# A helical minibinder on the sheet of a CBS domain-containing protein

The binder covers a surface made mostly of β-strands, where aromatic and aliphatic side chains are bordered by charged residues. This surface belongs to a CBS domain-containing protein from Nocardia.

Target sequence: MTTAMLPPPPIHHPLEIPQHAVGVIHRVRDAVRALPAPTLPRDMLAATTVGDLAFTHVIDARTLAVVARKDRHIQPIAAMITEHLLGVTATVVGSAIMVTLR

Starting binder, 64 residues: SVSEEEESKIKLALSLFKEVIKLAKSGDEEEAKEINEILEKFVKRSLNPEMFKKFEKKVKKILA

A model of the two together, with the target as the first chain:
């Protein structure tokens, strides 16, 4: 048996993370959600921010995952994050955008 | 809605799992390990038992 098969650990109840340990990543999450939606005229009748186009999930104190509602929005959103937010790296991993603190 | 957020979390977990498998197959073991650690943290912290069962079912299909 190898660790490459990655058996998921048993599910635990949601972990409460101390606020001071995750304060920066929560500010990053808020900033990402508030970014202007990328230029996608056909799909943008109601959406004005990245938060309208994507879910954001804090993974740990340094890592935020951004999951676009539509796959065609993944790269434009990653570009918006990279262009407008200093101090983070945005990398597409599979179909998610992984935003990490530098 | 709550249901959409839960499906987004399951989609994220599956995306990370698929990336780990891809990296392991290409011989990028250290990157696979790094992404796997992110996956384990996320699954442990963010999936309730029902969501985990859905995730497991889809993982089994991928591995079949």
């Amino acid at each position: 048996m190898t660790t490459a098969m990655l058996p998921p650990p048993p599910i635990h109840h949601p972990l409460e993370i101390p606020q001071h340990a995750v304060g920066v990543i929560h500010r990053v999450r808020d900033a990402v959600r508030a970014l202007p939606a990328p230029t996608l005229p056909r799909d943008m009748l109601a959406a004005t921010t990245v938060g309208d186009l994507a879910f954001t999930h804090v993974i740990d104190a340094r890592t935020l995952a951004v999951v676009a509602r539509k796959d065609r929005h993944i790269q434009p959103i990653a570009a918006m994050i990279t262009e407008h937010l200093l101090g983070v790296t945005a990398t597409v991993v599979g179909s998610a955008i992984m935003v990490t603190l530098r | 809605s709550v249901s959409e957020e839960e499906e987004s979390k399951i989609k994220l977990a599956l995306s990370l799992f698929k990336e780990v498998i891809k990296l392991a197959k290409s011989g990028d073991e250290e990157e696979a390990k790094e992404i796997n650690e992110i996956l384990e943290k996320f699954v442990k912290r963010s999936l309730n038992p029902e969501m985990f069962k859905k995730f497991e079912k889809k993982v089994k299909k991928i591995l079949a």

All structures and binding effects described here come from computation, not from experiment. Each variant is compared with the parent sequence, the best design up to that point, and mutations are always in the binder.

## Helix 1 and the target's strands

What follows from A24→K, at a helix 1 alanine that has no steady contact with the target?

Prediction: The variant ranks far better and becomes the parent sequence. The binder shifts on the target, but the lysine makes no lasting contact either, so direct contacts do not explain the gain.

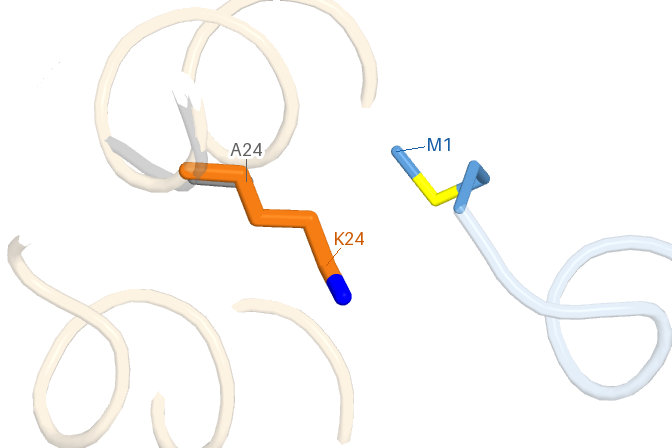
A24→K near target M1, with the old binder laid onto the new pose; the old side chain is gray, the new one orange and target residues blue. Dashes in these pictures mark polar contacts in a single prediction; some don't hold up in repeat predictions, and the text doesn't count them.

Binder L12 lies against target H57, A65 and V67. What does L12→K do?

Prediction: It is expected to make a much weaker binder, and no reliable binding position emerges. A charged group is probably costly to bury on this largely nonpolar patch.

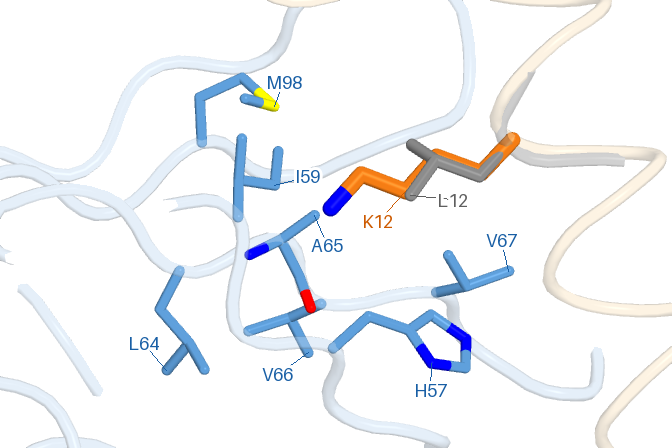
L12→K on the earlier pose, with target H57, A65 and V67.

How do K9→Y and F17→L fare together, given that K9 touches target H57 and F17 has no steady target partner?

Prediction: The pair ranks far worse, leaving the binder's placement uncertain. Tyrosine may fit poorly beside H57, or losing phenylalanine may disturb the binder's own packing; the two cannot be separated.

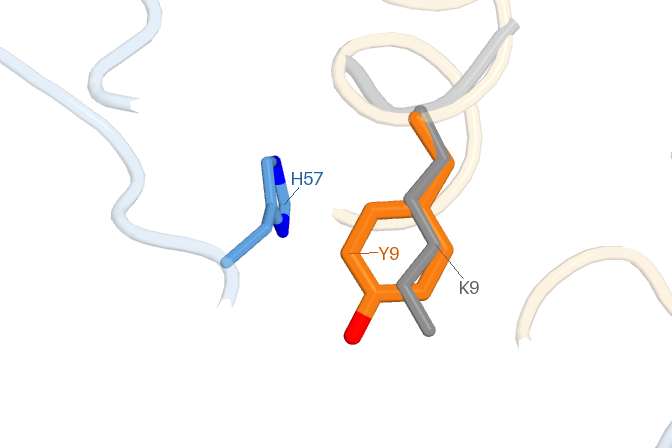
K9→Y beside target H57.

Binder S8 rests against target F55 and hydrogen-bonds to H57. What is the effect of S8→V?

Prediction: The mutation is predicted to be very damaging, with no well-defined complex. Valine lacks the hydroxyl and adds a branch, so it likely both loses the hydrogen bond and crowds the target's rings.

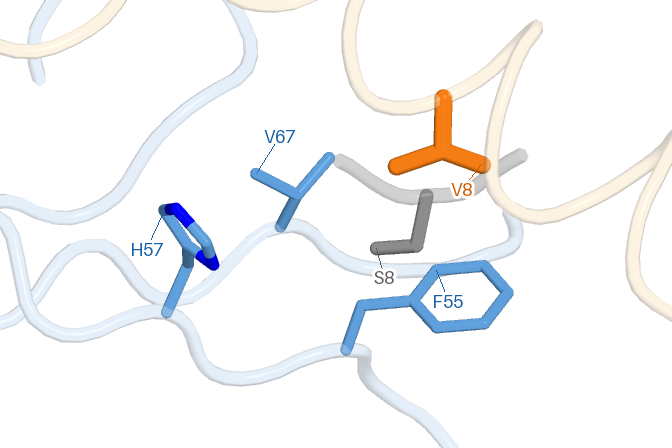
S8→V with target F55, H57 and V67.

## Where helices 1 and 2 share the sheet

What about V2→L with I38→L? V2 sits in a loop without steady target contact, while I38 on helix 2 touches target I59 and M98.

Prediction: This variant ranks better, and both mutations join A24→K in the parent sequence. L2 still has no steady partner, and L38 now meets target I59 and T63. Elsewhere, binder K11, L16 and F42 gain contact with target S95, M98 and I59, respectively. Binder L12 leaves target V67, I35 leaves V93, and S15 loses a hydrogen bond to S95 while keeping its link to that residue's backbone. Leucine's different branching may let both helices resettle on the sheet, although neither mutation is tested alone.

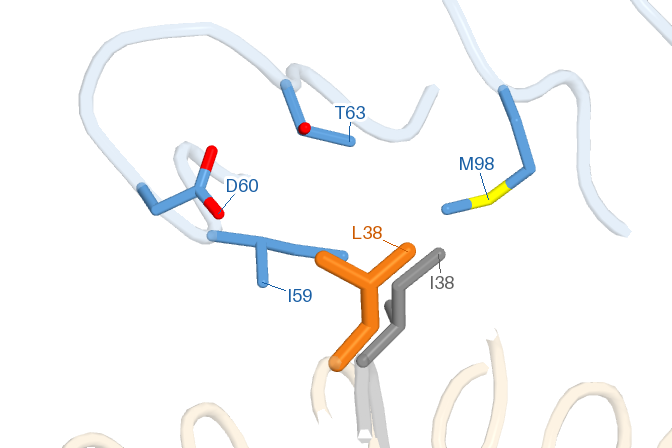
I38→L with target I59, D60, T63 and M98.

Binder L16 now touches target M98, and F42 lies against target H57 and I59. What happens with L16→N and F42→H?

Prediction: A much weaker binder is expected, with no dependable placement. Both mutations make hydrophobic contact residues more polar, which plausibly suits methionine and isoleucine poorly. Either could be responsible.

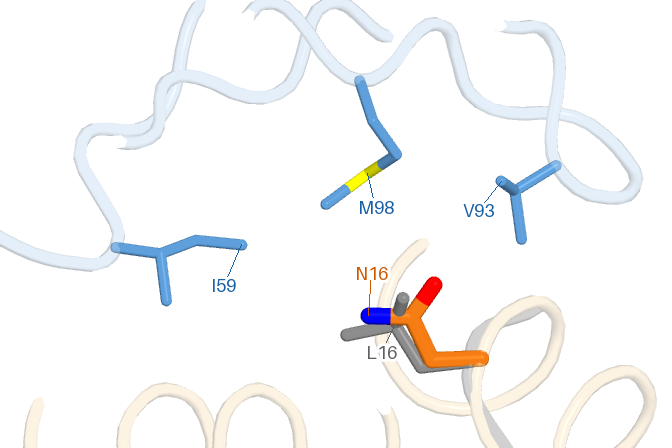
L16→N on the earlier pose, with target I59, V93 and M98.

## Around target F55 and H57

What if S8→V comes with K11→R? S8 contacts target F55 and H57, while K11 forms a salt bridge with target D71 and touches S95.

Prediction: The combination is predicted to be very harmful, and the bound arrangement is unresolved. Arginine keeps the positive charge, and S8→V already ranks far worse alone, so valine is the likelier cause.

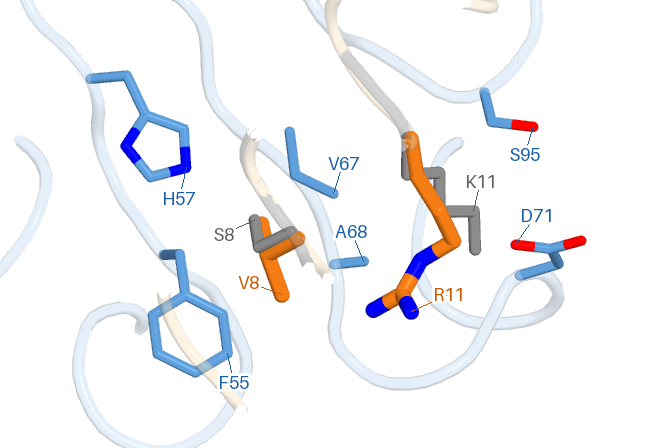
K11→R and S8→V on the earlier pose, with target F55, H57, D71 and S95.

Binder E4 touches target F55 and pairs with the charge of R69. How does E4→S fare alongside S8→K, which replaces the serine bonded to target H57?

Prediction: It ranks far worse, with no clear docking position. Serine at position 4 cannot keep the salt bridge, and lysine is probably too long for position 8.

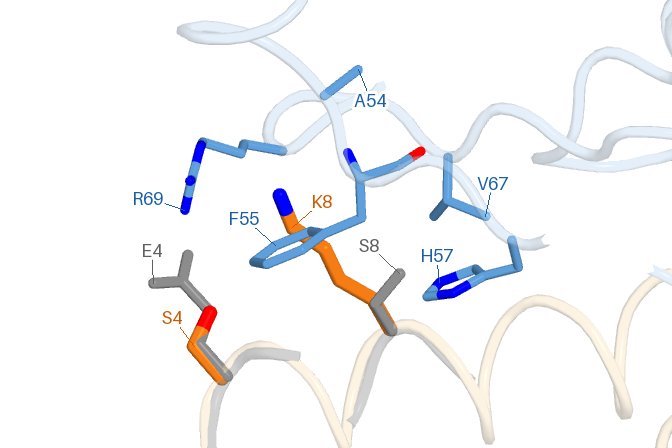
S8→K and E4→S on the earlier pose, with target F55, H57 and R69.

What do E4→W and S8→L do at these same neighbours of target F55?

Prediction: This is expected to be a far weaker binder, and its position cannot be settled. Hydrophobic side chains often suit a phenylalanine, but these give up the salt bridge and the hydrogen bond, and leucine may lack room.

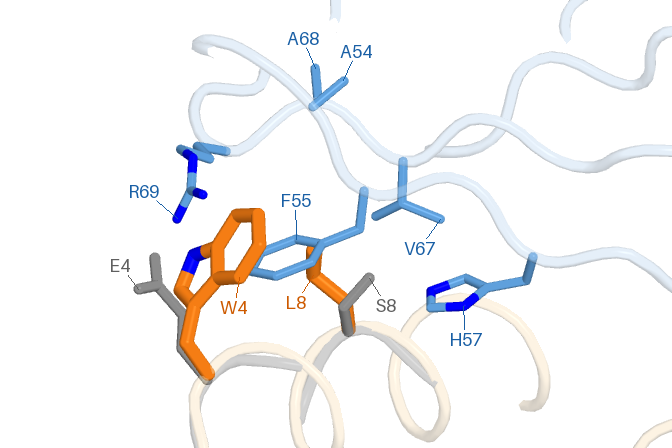
S8→L and E4→W on the earlier pose, with target F55, H57 and R69.

E4→R reverses the charge next to target F55 and R69, and L12→V shortens the side chain on target H57 and A65. What results?

Prediction: The pair is predicted to be tolerated, ranking about level with the parent sequence, which is retained. In a shifted pose, R4 still touches F55 despite the like charge of R69 nearby, and V12 keeps A65. Binder S8 gains target V67, while K11 loses target D71 and S95. This suggests that the salt bridges from positions 4 and 11 are dispensable here, and that a smaller aliphatic residue can serve at 12.

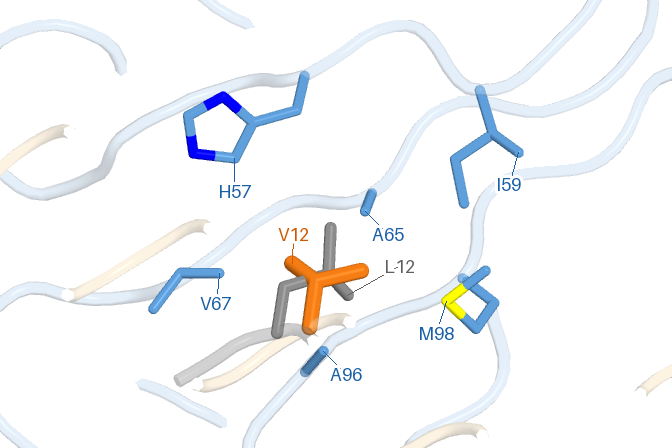
L12→V with target H57, A65 and V67.

Both S8 and K9 contact target H57, and S8 also meets F55. What comes of S8→R with K9→Y?

Prediction: The variant ranks far worse. The binder sits differently, with R8 forming a salt bridge to target D60 and touching T63, and Y9 lying against target V93 and M98. Arginine probably cannot fit where serine did, and new contacts need not mean a better interface.

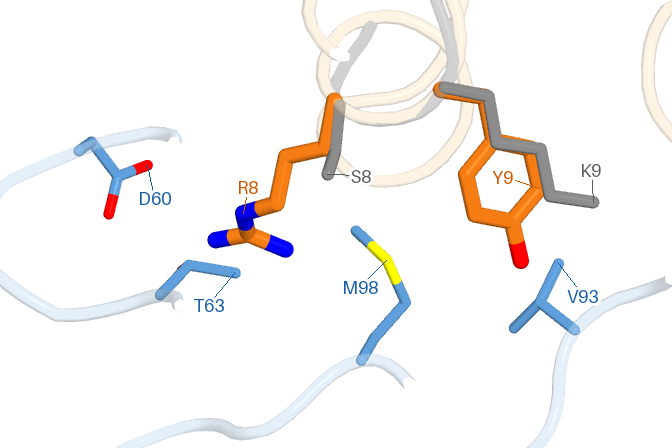
S8→R and K9→Y with target D60, T63, V93 and M98, the old binder laid onto the new pose.

And S8→Y alone, exchanging the serine at target F55 and H57 for another hydroxyl-bearing residue?

Prediction: It is predicted to be highly damaging, and no trustworthy pose is found. Tyrosine holds its hydroxyl much farther from the backbone. Every replacement tried here is larger than serine, which points to tight space.

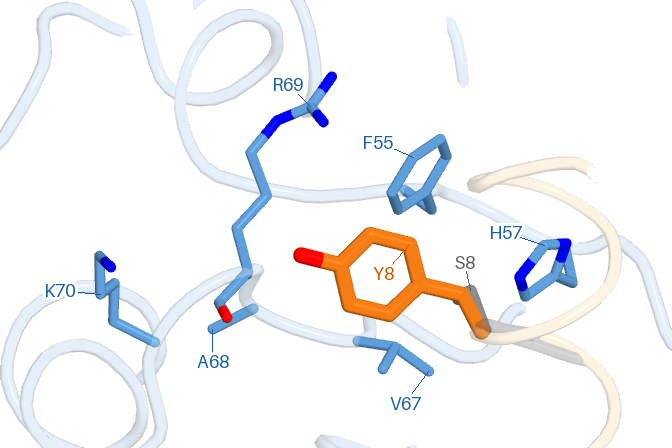
S8→Y on the earlier pose, with target F55, H57, V67 and R69.

## The rim and centre of the site

Binder S15 hydrogen-bonds to the backbone of target S95, and R45 to that of target I59. What do S15→A and R45→Q change?

Prediction: Together they are predicted to be harmless, ranking about the same, and are not carried forward. Q45 preserves the backbone bond, while A15 only grazes target V93, S95 and A96. Neither the serine hydroxyl nor the arginine charge appears essential.

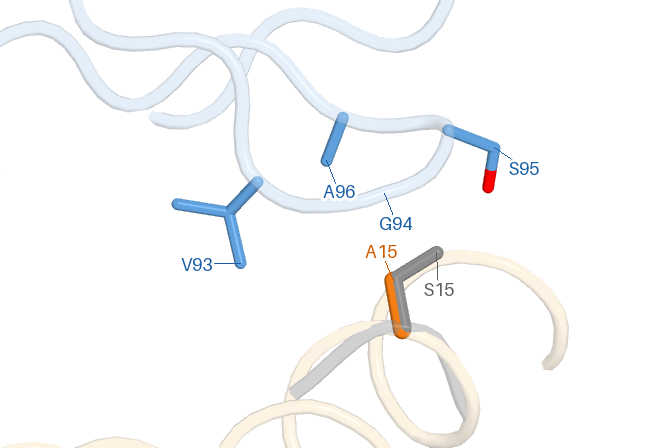
S15→A with target V93, G94, S95 and A96.

How does L12→F fare, putting a ring where leucine meets target H57 and A65?

Prediction: It ranks far worse. F12 reaches target I59, A65, V67 and A96, and binder S8 and F52 gain target V67 and P10, respectively. However, position 12 loses H57, and binder L16 loses target M98. The ring may be too bulky to let the helix sit as before.

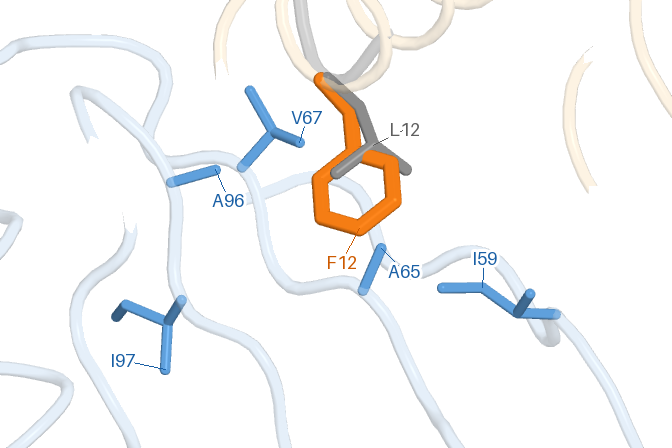
L12→F with target I59, A65, V67 and A96, the old binder laid onto the new pose.

Binder E5 leans on target F55, and K41 forms a salt bridge with target D60. What is the effect of E5→Q with K41→R?

Prediction: The variant is expected to be a much weaker binder. R41 keeps the salt bridge, but Q5 only brushes F55 and H57. The pose shifts: binder L12 gains target I59, while K11 and L38 lose target S95 and T63, respectively. Looser contact with F55 may contribute, though the contacts do not fully explain so large a drop from conservative mutations.

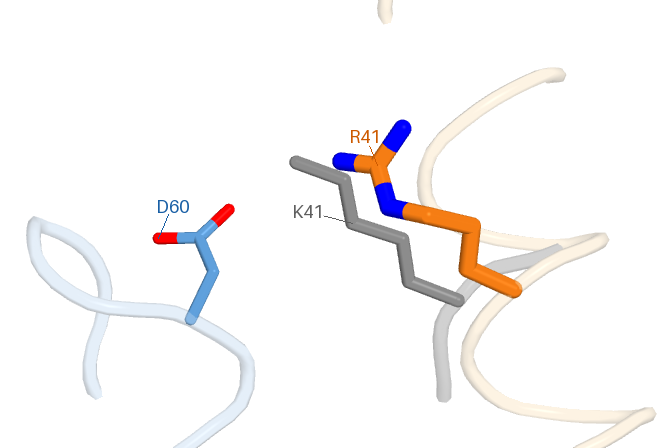
K41→R beside target D60.

What does L12→Q do, setting an amide of similar size in leucine's place against target H57 and A65?

Prediction: It is predicted to be very harmful, and the binder finds no definite position. Taken with lysine, valine and phenylalanine, this suggests that position 12 needs to be both nonpolar and modest in size.

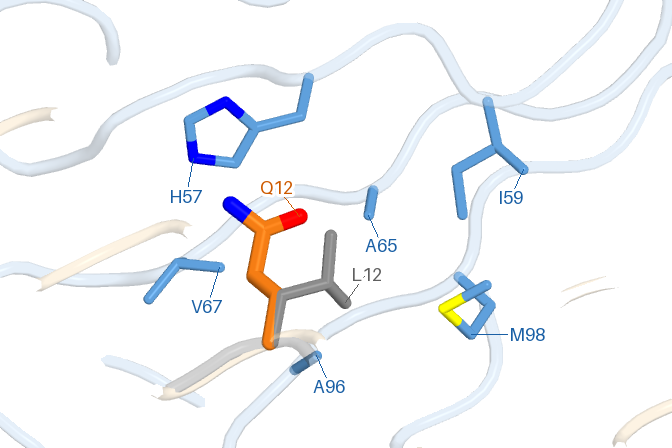
L12→Q on the earlier pose, with target H57, I59, A65 and V67.

## The whole interface

The best design carries V2→L, A24→K and I38→L. It ranks far better than the start, and its interface is predicted with confidence.

Final sequence: SLSEEEESKIKLALSLFKEVIKLKKSGDEEEAKEINELLEKFVKRSLNPEMFKKFEKKVKKILA

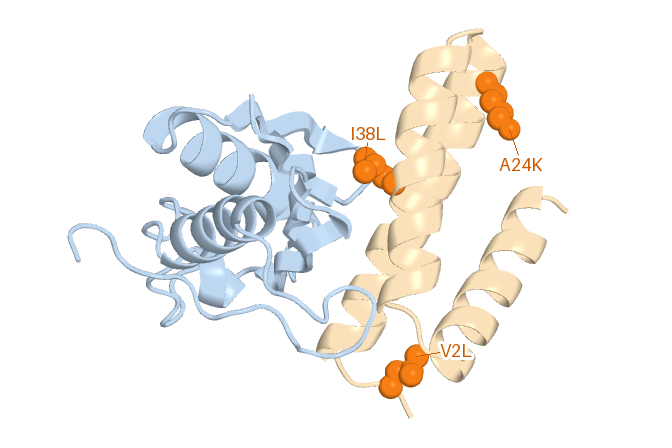
The final complex, with the target pale blue, the binder pale orange and side chains that differ from the start as orange spheres.

The predictions favor a binder whose first helix lies close against target F55, H57 and A65. The clearest preferences are a small serine at binder position 8, hydrogen-bonded to H57, and a modest aliphatic side chain such as leucine at 12. Hydrophobic binder residues L16, L38 and F42 cover the patch around target M98, I59 and T63, though their support comes from paired mutations. Lysine is favored over alanine at 24, for reasons the contacts do not reveal.

At the rim, binder positions 4, 15 and 45 accept some change, while E5 and K41 are best kept as a pair. The predictions argue against larger side chains at 8, against charged, polar or aromatic ones at 12, against making 16 and 42 polar together, and against combining K9→Y with F17→L.